The starting design is a nanobody of 122 residues, modelled against a bacterial DNA-binding transcriptional regulator of the XRE family.

Target sequence: MDSLSDRLKKSRISVGLNQTELGKIIGVGKTTISMYETGNSTPSDEIKLKIAEYFNVSVDYLLGKTDIKNH

Starting nanobody sequence: QVQLVESGGGVVQAGGSLRLSCAASGSNFNPLTAAWYRQAPGNVRRLVAAIFIRLDSKNYEDSVRGRFTISRDNAENTVSLQMNSLKPEDTAIYYCNVLVKNPSTGEKYWSWGQGTQVTVSS

Folding the sequences together gives this model.
Amino acid sequence: MDSLSDRLKKSRISVGLNQTELGKIIGVGKTTISMYETGNSTPSDEIKLKIAEYFNVSVDYLLGKTDIKNH
Amino acid sequence: QVQLVESGGGVVQAGGSLRLSCAASGSNFNPLTAAWYRQAPGNVRRLVAAIFIRLDSKNYEDSVRGRFTISRDNAENTVSLQMNSLKPEDTAIYYCNVLVKNPSTGEKYWSWGQGTQVTVSS
């Protein structure tokens, strides 16, 4: 199954956002988004919830526990 | 899907205030997450502010922080953008983008408004 890093990057690109724009939406810097997408940092639980809600996916999908985007 | 309608735009002098609202046409809806975007002439649409209602979290683009406030209106079940200390560079078409939940199916989806013009004159 894809990692959180892979799923975040694919989700961001699919809606046409750059890293700066996504960072502004969820309240982190561009560098922080880049670190999430390269696997150099793991989002906090609060940030995971924002990502999941913004992209309309389950937290389980985001964490790579399932391939089903919504439960 | 619900249709969103922005209101509250108009022409205002620099230093003035406007309050934008975003509501669903017809049906009662309960917004979960919302954002305001703006698009100045010749530019791409850019984020202004976002609110995650259940998480009680608000985020702002740097140039509007301290001047604009995004909020949910509990009485009207709408999303609003209070814009104070307006500057000519705030001139743009403002769009709301709202995550809504279908109460019958539980399905969540994003919907866009049609936009409202804000013009700030010197």

All structures and binding outcomes described here are computational predictions, and none comes from an experiment. Residues are numbered sequentially along each chain, without an antibody numbering scheme.

The nanobody sits across two helical stretches of the target, one carrying Lys24, Ile25 and Ile26, the other Leu49, Lys50, Glu53 and Tyr54. Framework Leu47 rests against target Lys24 and Ile25. In CDR2, Ala50 meets Ile25, Phe52 lies against Ile25, Ile26 and Lys50, and Leu55 covers Leu49 and Lys50. The same loop supplies polar contacts: Arg54 forms a salt bridge with target Glu53, Ser57 hydrogen-bonds to Lys50, and Asn59 to the backbone of Ile25. Thr33 of CDR1 and Leu99 of CDR3 also engage Glu53, while CDR3 residues Lys108 and Trp110 meet target Asn56 and Tyr54, respectively.

Each candidate carries one or two swaps and is compared with the template, meaning the best design up to that point.

## Candidate 1: L32N

In this binder, L32N is predicted to leave binding about the same. Leu32 of CDR1 only grazes target Glu53, and asparagine does likewise. The polar amide finds no hydrogen bond to the target, and the leucine has little contact to lose, which probably explains the indifference. The starting design remains the template.

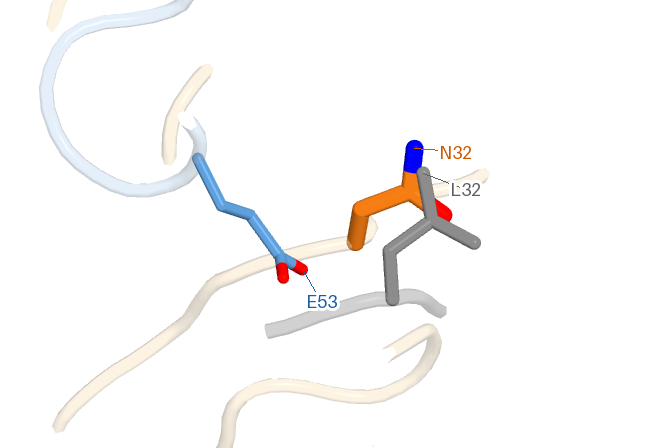
The L32N swap beside target Glu53, with the old side chain in gray, the new one in orange and the target in blue. These views use one predicted model apiece and draw its polar contacts as dashes; the discussion ignores those that don't recur across predictions.

## Candidate 2: L32F/A50P

With L32F/A50P on the binder, predicted binding rises sharply over the template. The local contacts hardly explain this: Phe32 still only brushes target Glu53, and Pro50 in CDR2 lies against Ile25 as alanine did.

The wider interface does shift. Binder Thr33 now meets target Tyr54, Tyr37 reaches Leu17, and the backbone of Leu47 hydrogen-bonds to Glu21. In exchange, binder Leu47 leaves Lys24, Phe52 leaves Ile26 and Leu55 leaves Leu49. Proline's rigid, nonpolar ring may seat the nanobody differently on Ile25, but neither swap can be credited alone. Both are carried into the new template.

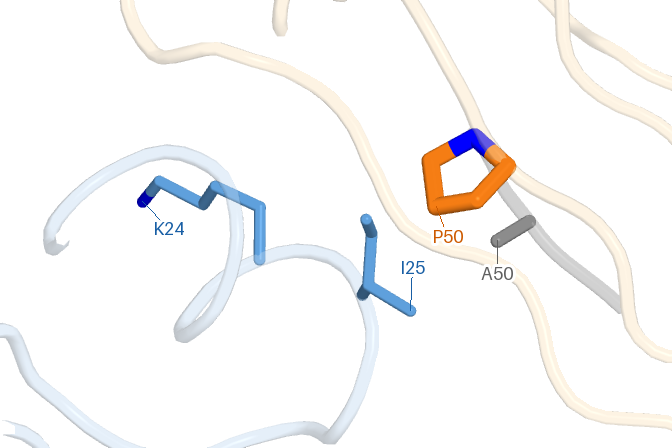
The A50P swap with target Lys24 and Ile25.

## Candidate 3: F52H

Predicted affinity is greatly diminished by F52H. In the template, Phe52 of CDR2 spans target Ile25, Lys50, Glu53 and Tyr54, tying the two helices into one binding surface. Histidine keeps only a faint contact with Glu53. The hydrogen bonds from binder Thr33 to Glu53 and from Ser57 to Lys50 also disappear, although Lys108 gains contact with target Asn56. A smaller, more polar ring seems a poor fit for a patch made of hydrophobic side chains and the aliphatic stems of charged ones. Phe52 stays.

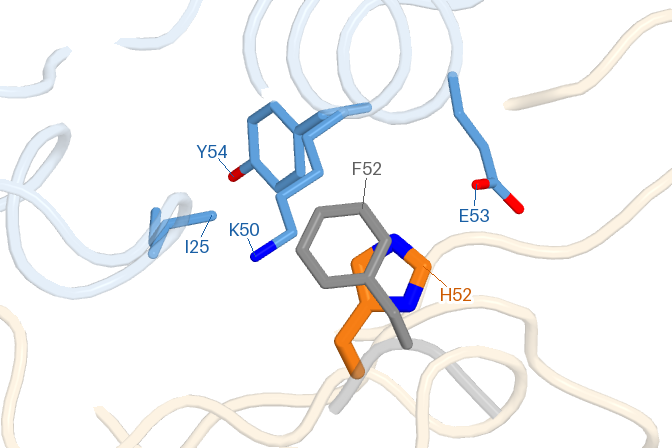
The F52H swap with target Ile25, Lys50, Glu53 and Tyr54.

## Candidate 4: Y109F

For binding to the target, Y109F is predicted to be harmful. This CDR3 position makes only marginal contact with target Asn56, with or without the tyrosine hydroxyl, so the contacts do not account for the loss. The hydroxyl could matter to the shape or solvation of the loop itself. The template keeps Tyr109.

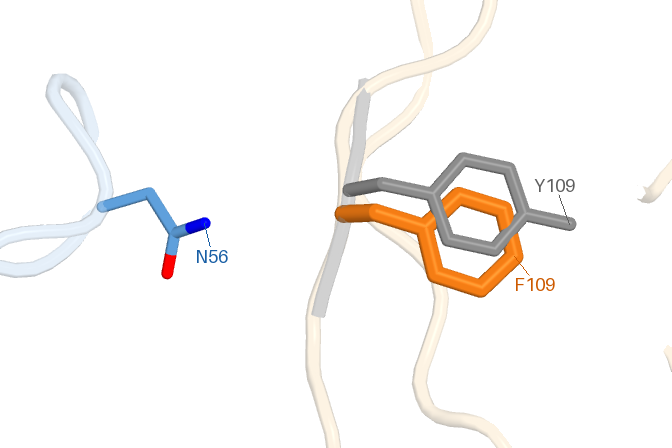
The Y109F swap near target Asn56.

## Candidate 5: A35R

When A35R is applied, contact with the target should weaken greatly. Ala35, at the end of CDR1, lies just within reach of target Tyr54, and with arginine there the complex can no longer be placed reliably. A likely reason is that a long, charged side chain cannot be accommodated in the space between the nanobody core and the tyrosine. Alanine is retained.

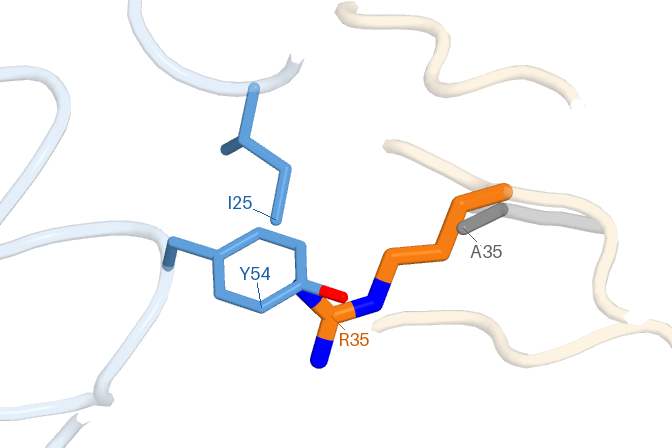
The A35R variant laid onto the earlier design's pose, with target Ile25 and Tyr54.

## Candidate 6: S57E

S57E weakens predicted binding. Ser57 of CDR2 hydrogen-bonds to target Lys50, and glutamate turns that contact into a salt bridge. However, it also brings a negative charge close to target Glu46. Repulsion, together with the cost of desolvating a carboxylate, plausibly outweighs the new ion pair. The charges around a partner residue matter along with its own, and the neutral serine stays in the template.

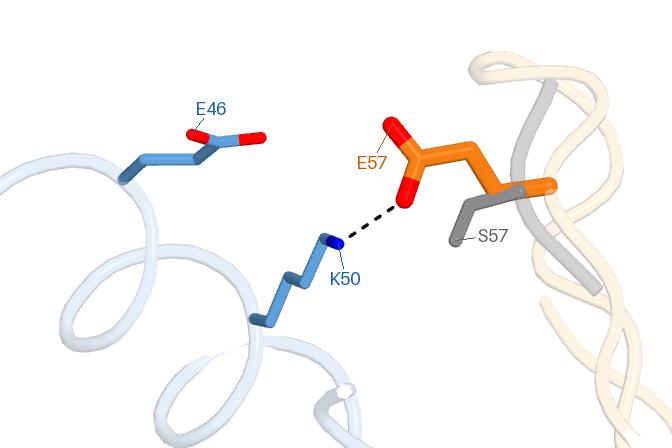
The S57E swap with target Glu46 and Lys50.

## Candidate 7: N30S/P50A

In this binder, N30S/P50A reduces predicted binding. Position 30 of CDR1 has no consistent contact with the target as either residue. At position 50, the return to alanine loosens the contact with target Ile25 to a light touch.

The rearrangement seen with L32F/A50P also reverses. Binder Thr33, Tyr37 and Leu47 lose their links to target Tyr54, Leu17 and Glu21, while the earlier contacts with Lys24, Ile26 and Leu49 return. This suggests that proline drives that change in seating, though N30S may share in the loss. Neither swap is kept.

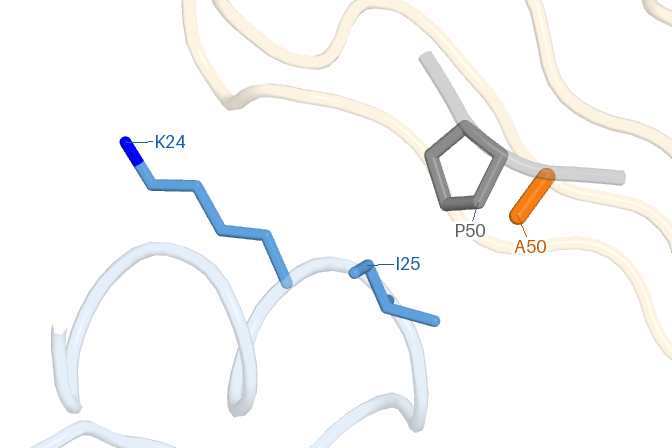
The P50A swap with target Lys24 and Ile25.

## Candidate 8: F32V/Y109F

With F32V/Y109F on the binder, predicted binding falls below that of the template. Val32 makes closer contact with target Glu53 than phenylalanine does, while Phe109 again only skims Asn56. Since Y109F is unfavorable alone, it may account for the decline, and the effect of valine remains unclear. The added contact does not rescue the pair, and the template is unchanged.

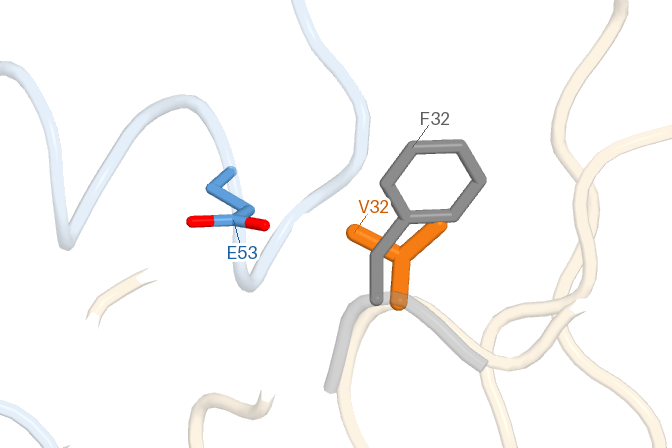
The F32V swap beside target Glu53.

## Candidate 9: N59H

Predicted affinity is diminished by N59H. In the template, Asn59 of CDR2 rests on target Lys24 and hydrogen-bonds to its backbone. Histidine instead lies against Ile26 and Gly27, bonding to the Ile26 backbone and to Lys50.

Elsewhere, binder Leu47, Leu55 and Lys108 gain contact with target Lys24, Leu49 and Asn56, but the links from Thr33 to Tyr54, Tyr37 to Leu17 and Leu47 to Glu21 are lost. The bulkier ring appears to draw the nanobody into a less favorable position despite its new bonds. Asn59 is retained.

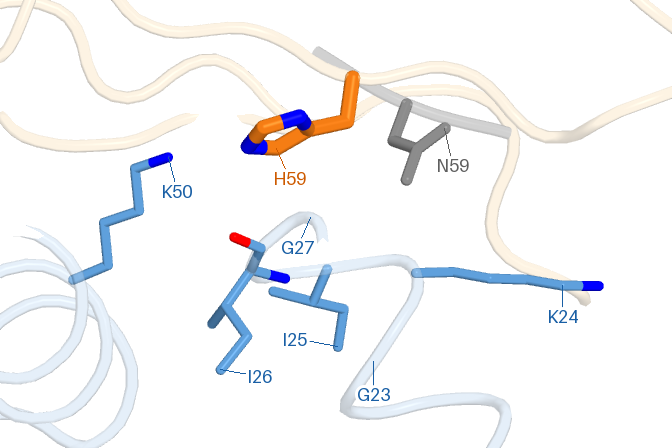
The N59H swap with target Gly23, Lys24, Ile25, Ile26, Gly27 and Lys50.

## Candidate 10: L99I

For binding to the target, L99I is predicted to be very harmful. Leu99 of CDR3 lies against target Asn56 in the template, whereas the isoleucine variant yields no dependable binding arrangement. The residues are isomers, so shape is a likelier cause than hydrophobicity. Branching next to the backbone may crowd the base of CDR3 or misdirect the side chain. The swap is dropped.

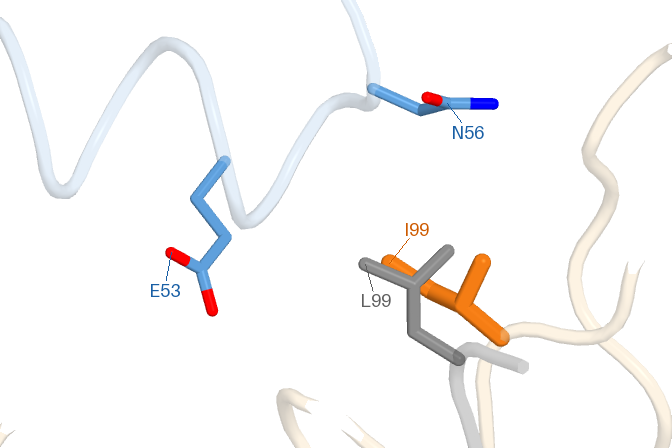
The L99I variant laid onto the earlier design's pose, with target Glu53 and Asn56.

## Candidate 11: N59Q/Y109T

When N59Q/Y109T is applied, contact with the target should weaken severely. No well-defined complex emerges, so the new side chains have no contacts to inspect. Glutamine extends the amide that bonds to the backbone of target Lys24 and may overshoot it. Threonine removes an aromatic ring from CDR3, near target Asn56. Both positions have already proved sensitive in the predictions, and either could be responsible. The template stands.

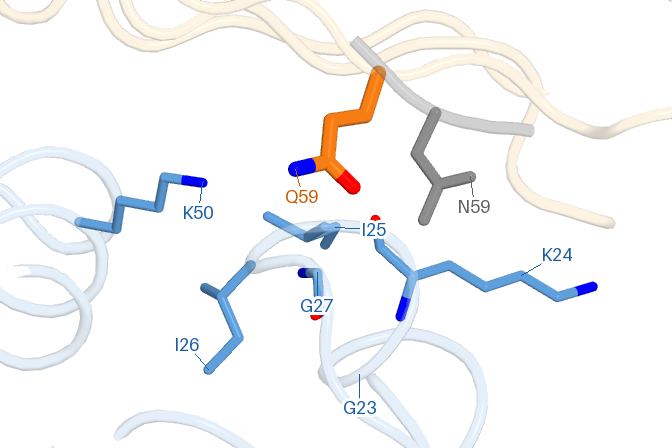
The N59Q swap with target Gly23, Lys24, Ile25, Ile26, Gly27 and Lys50.

## Candidate 12: L99N/K108H

L99N/K108H greatly weakens predicted binding. Both CDR3 positions engage target Asn56 in the template, Leu99 by resting against it and Lys108 through a backbone hydrogen bond. With the swaps, the nanobody's placement becomes uncertain. Asparagine may be too short to replace leucine's contact with a useful bond, and histidine may disturb the loop, but their effects cannot be separated. Neither is carried forward.

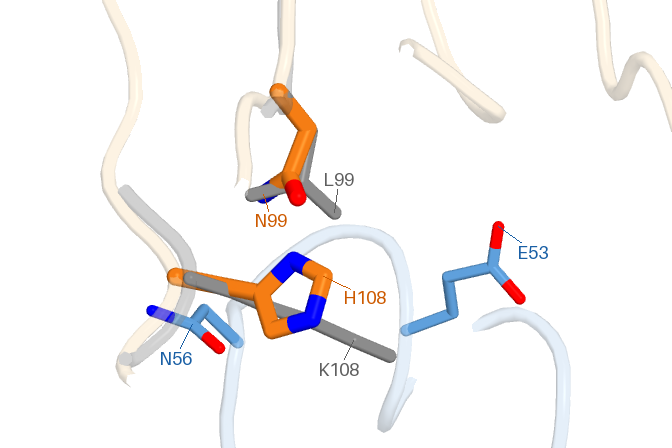
The L99N/K108H variant laid onto the earlier design's pose, with target Glu53 and Asn56.

## Candidate 13: F52R

In this binder, F52R sharply reduces predicted binding. Arginine could in principle pair with target Glu53, but no credible bound arrangement is found. It removes the ring that covers target Ile25, Lys50, Glu53 and Tyr54, and it introduces a positive charge near Lys50. Together with F52H, this suggests that the site wants a broad, nonpolar aromatic face. The template keeps Phe52.

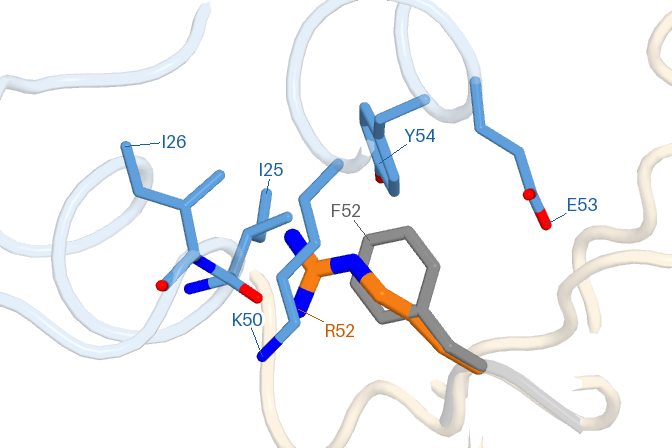
The F52R variant laid onto the earlier design's pose, with target Ile25, Ile26, Lys50, Glu53 and Tyr54.

## Candidate 14: S57R/N59G

With S57R/N59G on the binder, predicted binding drops far below that of the template. The swaps remove the CDR2 side chains that hydrogen-bond to target Lys50 and the Lys24 backbone, and the complex is no longer modelled with confidence. Arginine may be repelled by Lys50, while glycine has no side chain to offer and makes the backbone more flexible. The loss cannot be assigned to either, and both are discarded.

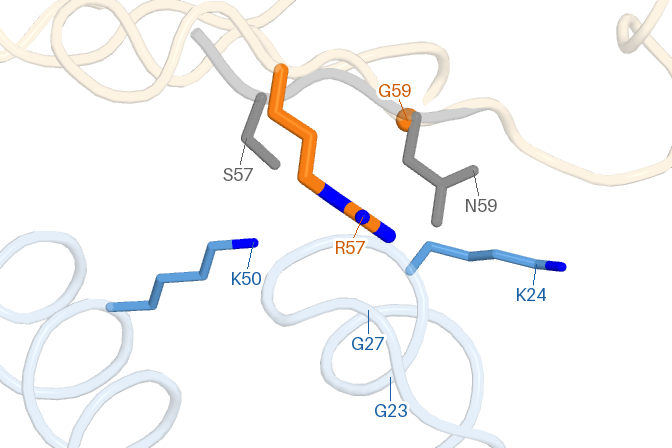
The S57R/N59G variant laid onto the earlier design's pose, with target Gly23, Lys24, Gly27 and Lys50.

## Candidate 15: L99Q

Predicted affinity is improved by L99Q. Where leucine rests against target Asn56, glutamine hydrogen-bonds to the backbone of Glu53 and Tyr54. These residues lie at the end of a helix, where carbonyl groups often lack partners. A flexible side chain, unbranched near its base, appears able to deliver an amide to them, which isoleucine cannot do and the shorter asparagine may not.

Binder Lys108 also gains a salt bridge to target Glu53, and Leu47 and Leu55 regain Lys24 and Leu49. Thr33 loses its bond to Glu53 and its close contact with Tyr54, and Tyr37 leaves Leu17, so those interactions seem dispensable. This candidate becomes the template.

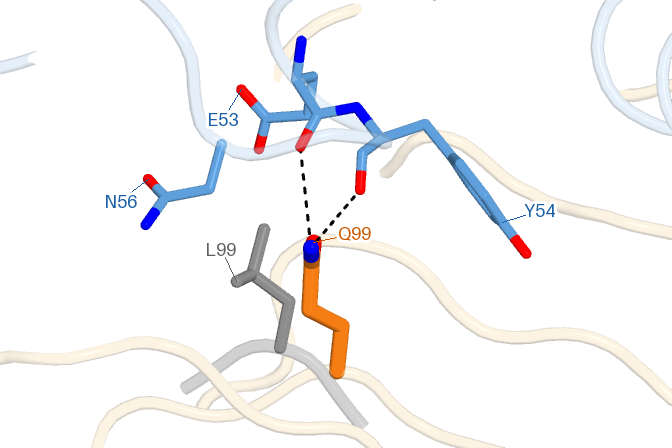
The L99Q swap with target Glu53, Tyr54 and Asn56.

## Candidate 16: T33I

For binding to the target, T33I is predicted to be beneficial. In the current template, Thr33 of CDR1 only grazes target Glu53 and Tyr54, and its hydroxyl no longer bonds to the glutamate. Isoleucine keeps the branched shape but adds nonpolar bulk that fits against both residues. The salt bridge from binder Lys108 to Glu53 is lost, so the closer fit appears to be worth more than that ion pair. The swap is kept.

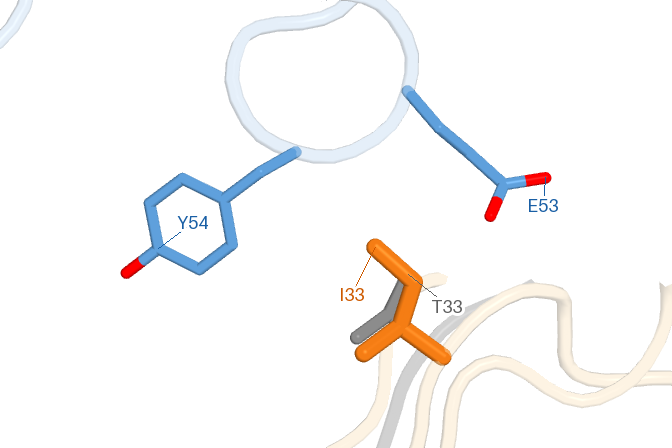
The T33I swap with target Glu53 and Tyr54.

## The final design and its interface

The best design overall carries L32F/T33I/A50P/L99Q. It is predicted to bind far better than the starting nanobody, and its interface is modelled with confidence.

Final nanobody sequence: QVQLVESGGGVVQAGGSLRLSCAASGSNFNPFIAAWYRQAPGNVRRLVAPIFIRLDSKNYEDSVRGRFTISRDNAENTVSLQMNSLKPEDTAIYYCNVQVKNPSTGEKYWSWGQGTQVTVSS

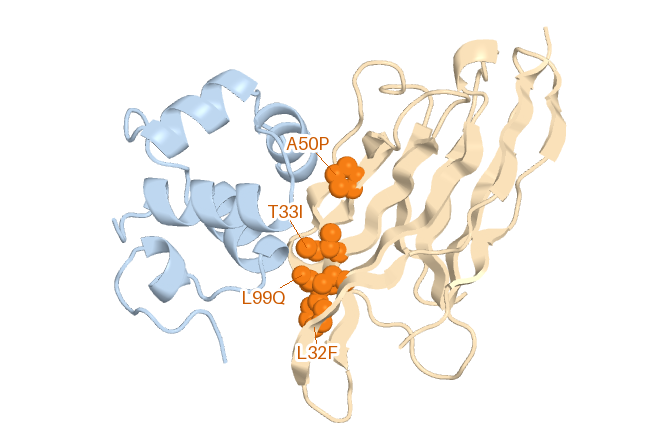
The whole final complex, with the target in pale blue, the binder in pale orange and the side chains that differ from the start as orange spheres.

The predictions favor a nonpolar center over target Ile25, Ile26, Tyr54 and the stem of Lys50. Binder Phe52 spans this patch, with Pro50 and Leu47 against Ile25, Ile33 and Trp110 against Tyr54, and Leu55 over Leu49 and Lys50. Around it, they favor neutral hydrogen-bonding side chains of suitable length: Ser57 for target Lys50, Asn59 for the Lys24 backbone, and Gln99 for the backbone of Glu53 and Tyr54. Binder Lys108 completes the edge at target Asn56. Position 35 is best left small and Tyr109 left intact, while the separate contribution of Phe32 is unresolved.

The same predictions argue against polar or charged replacements for Phe52, arginine at position 35, a negative charge near target Glu46, histidine at position 59 and isoleucine at position 99. On this target, close nonpolar fit and well-placed bonds to the backbone appear to count for more than added salt bridges.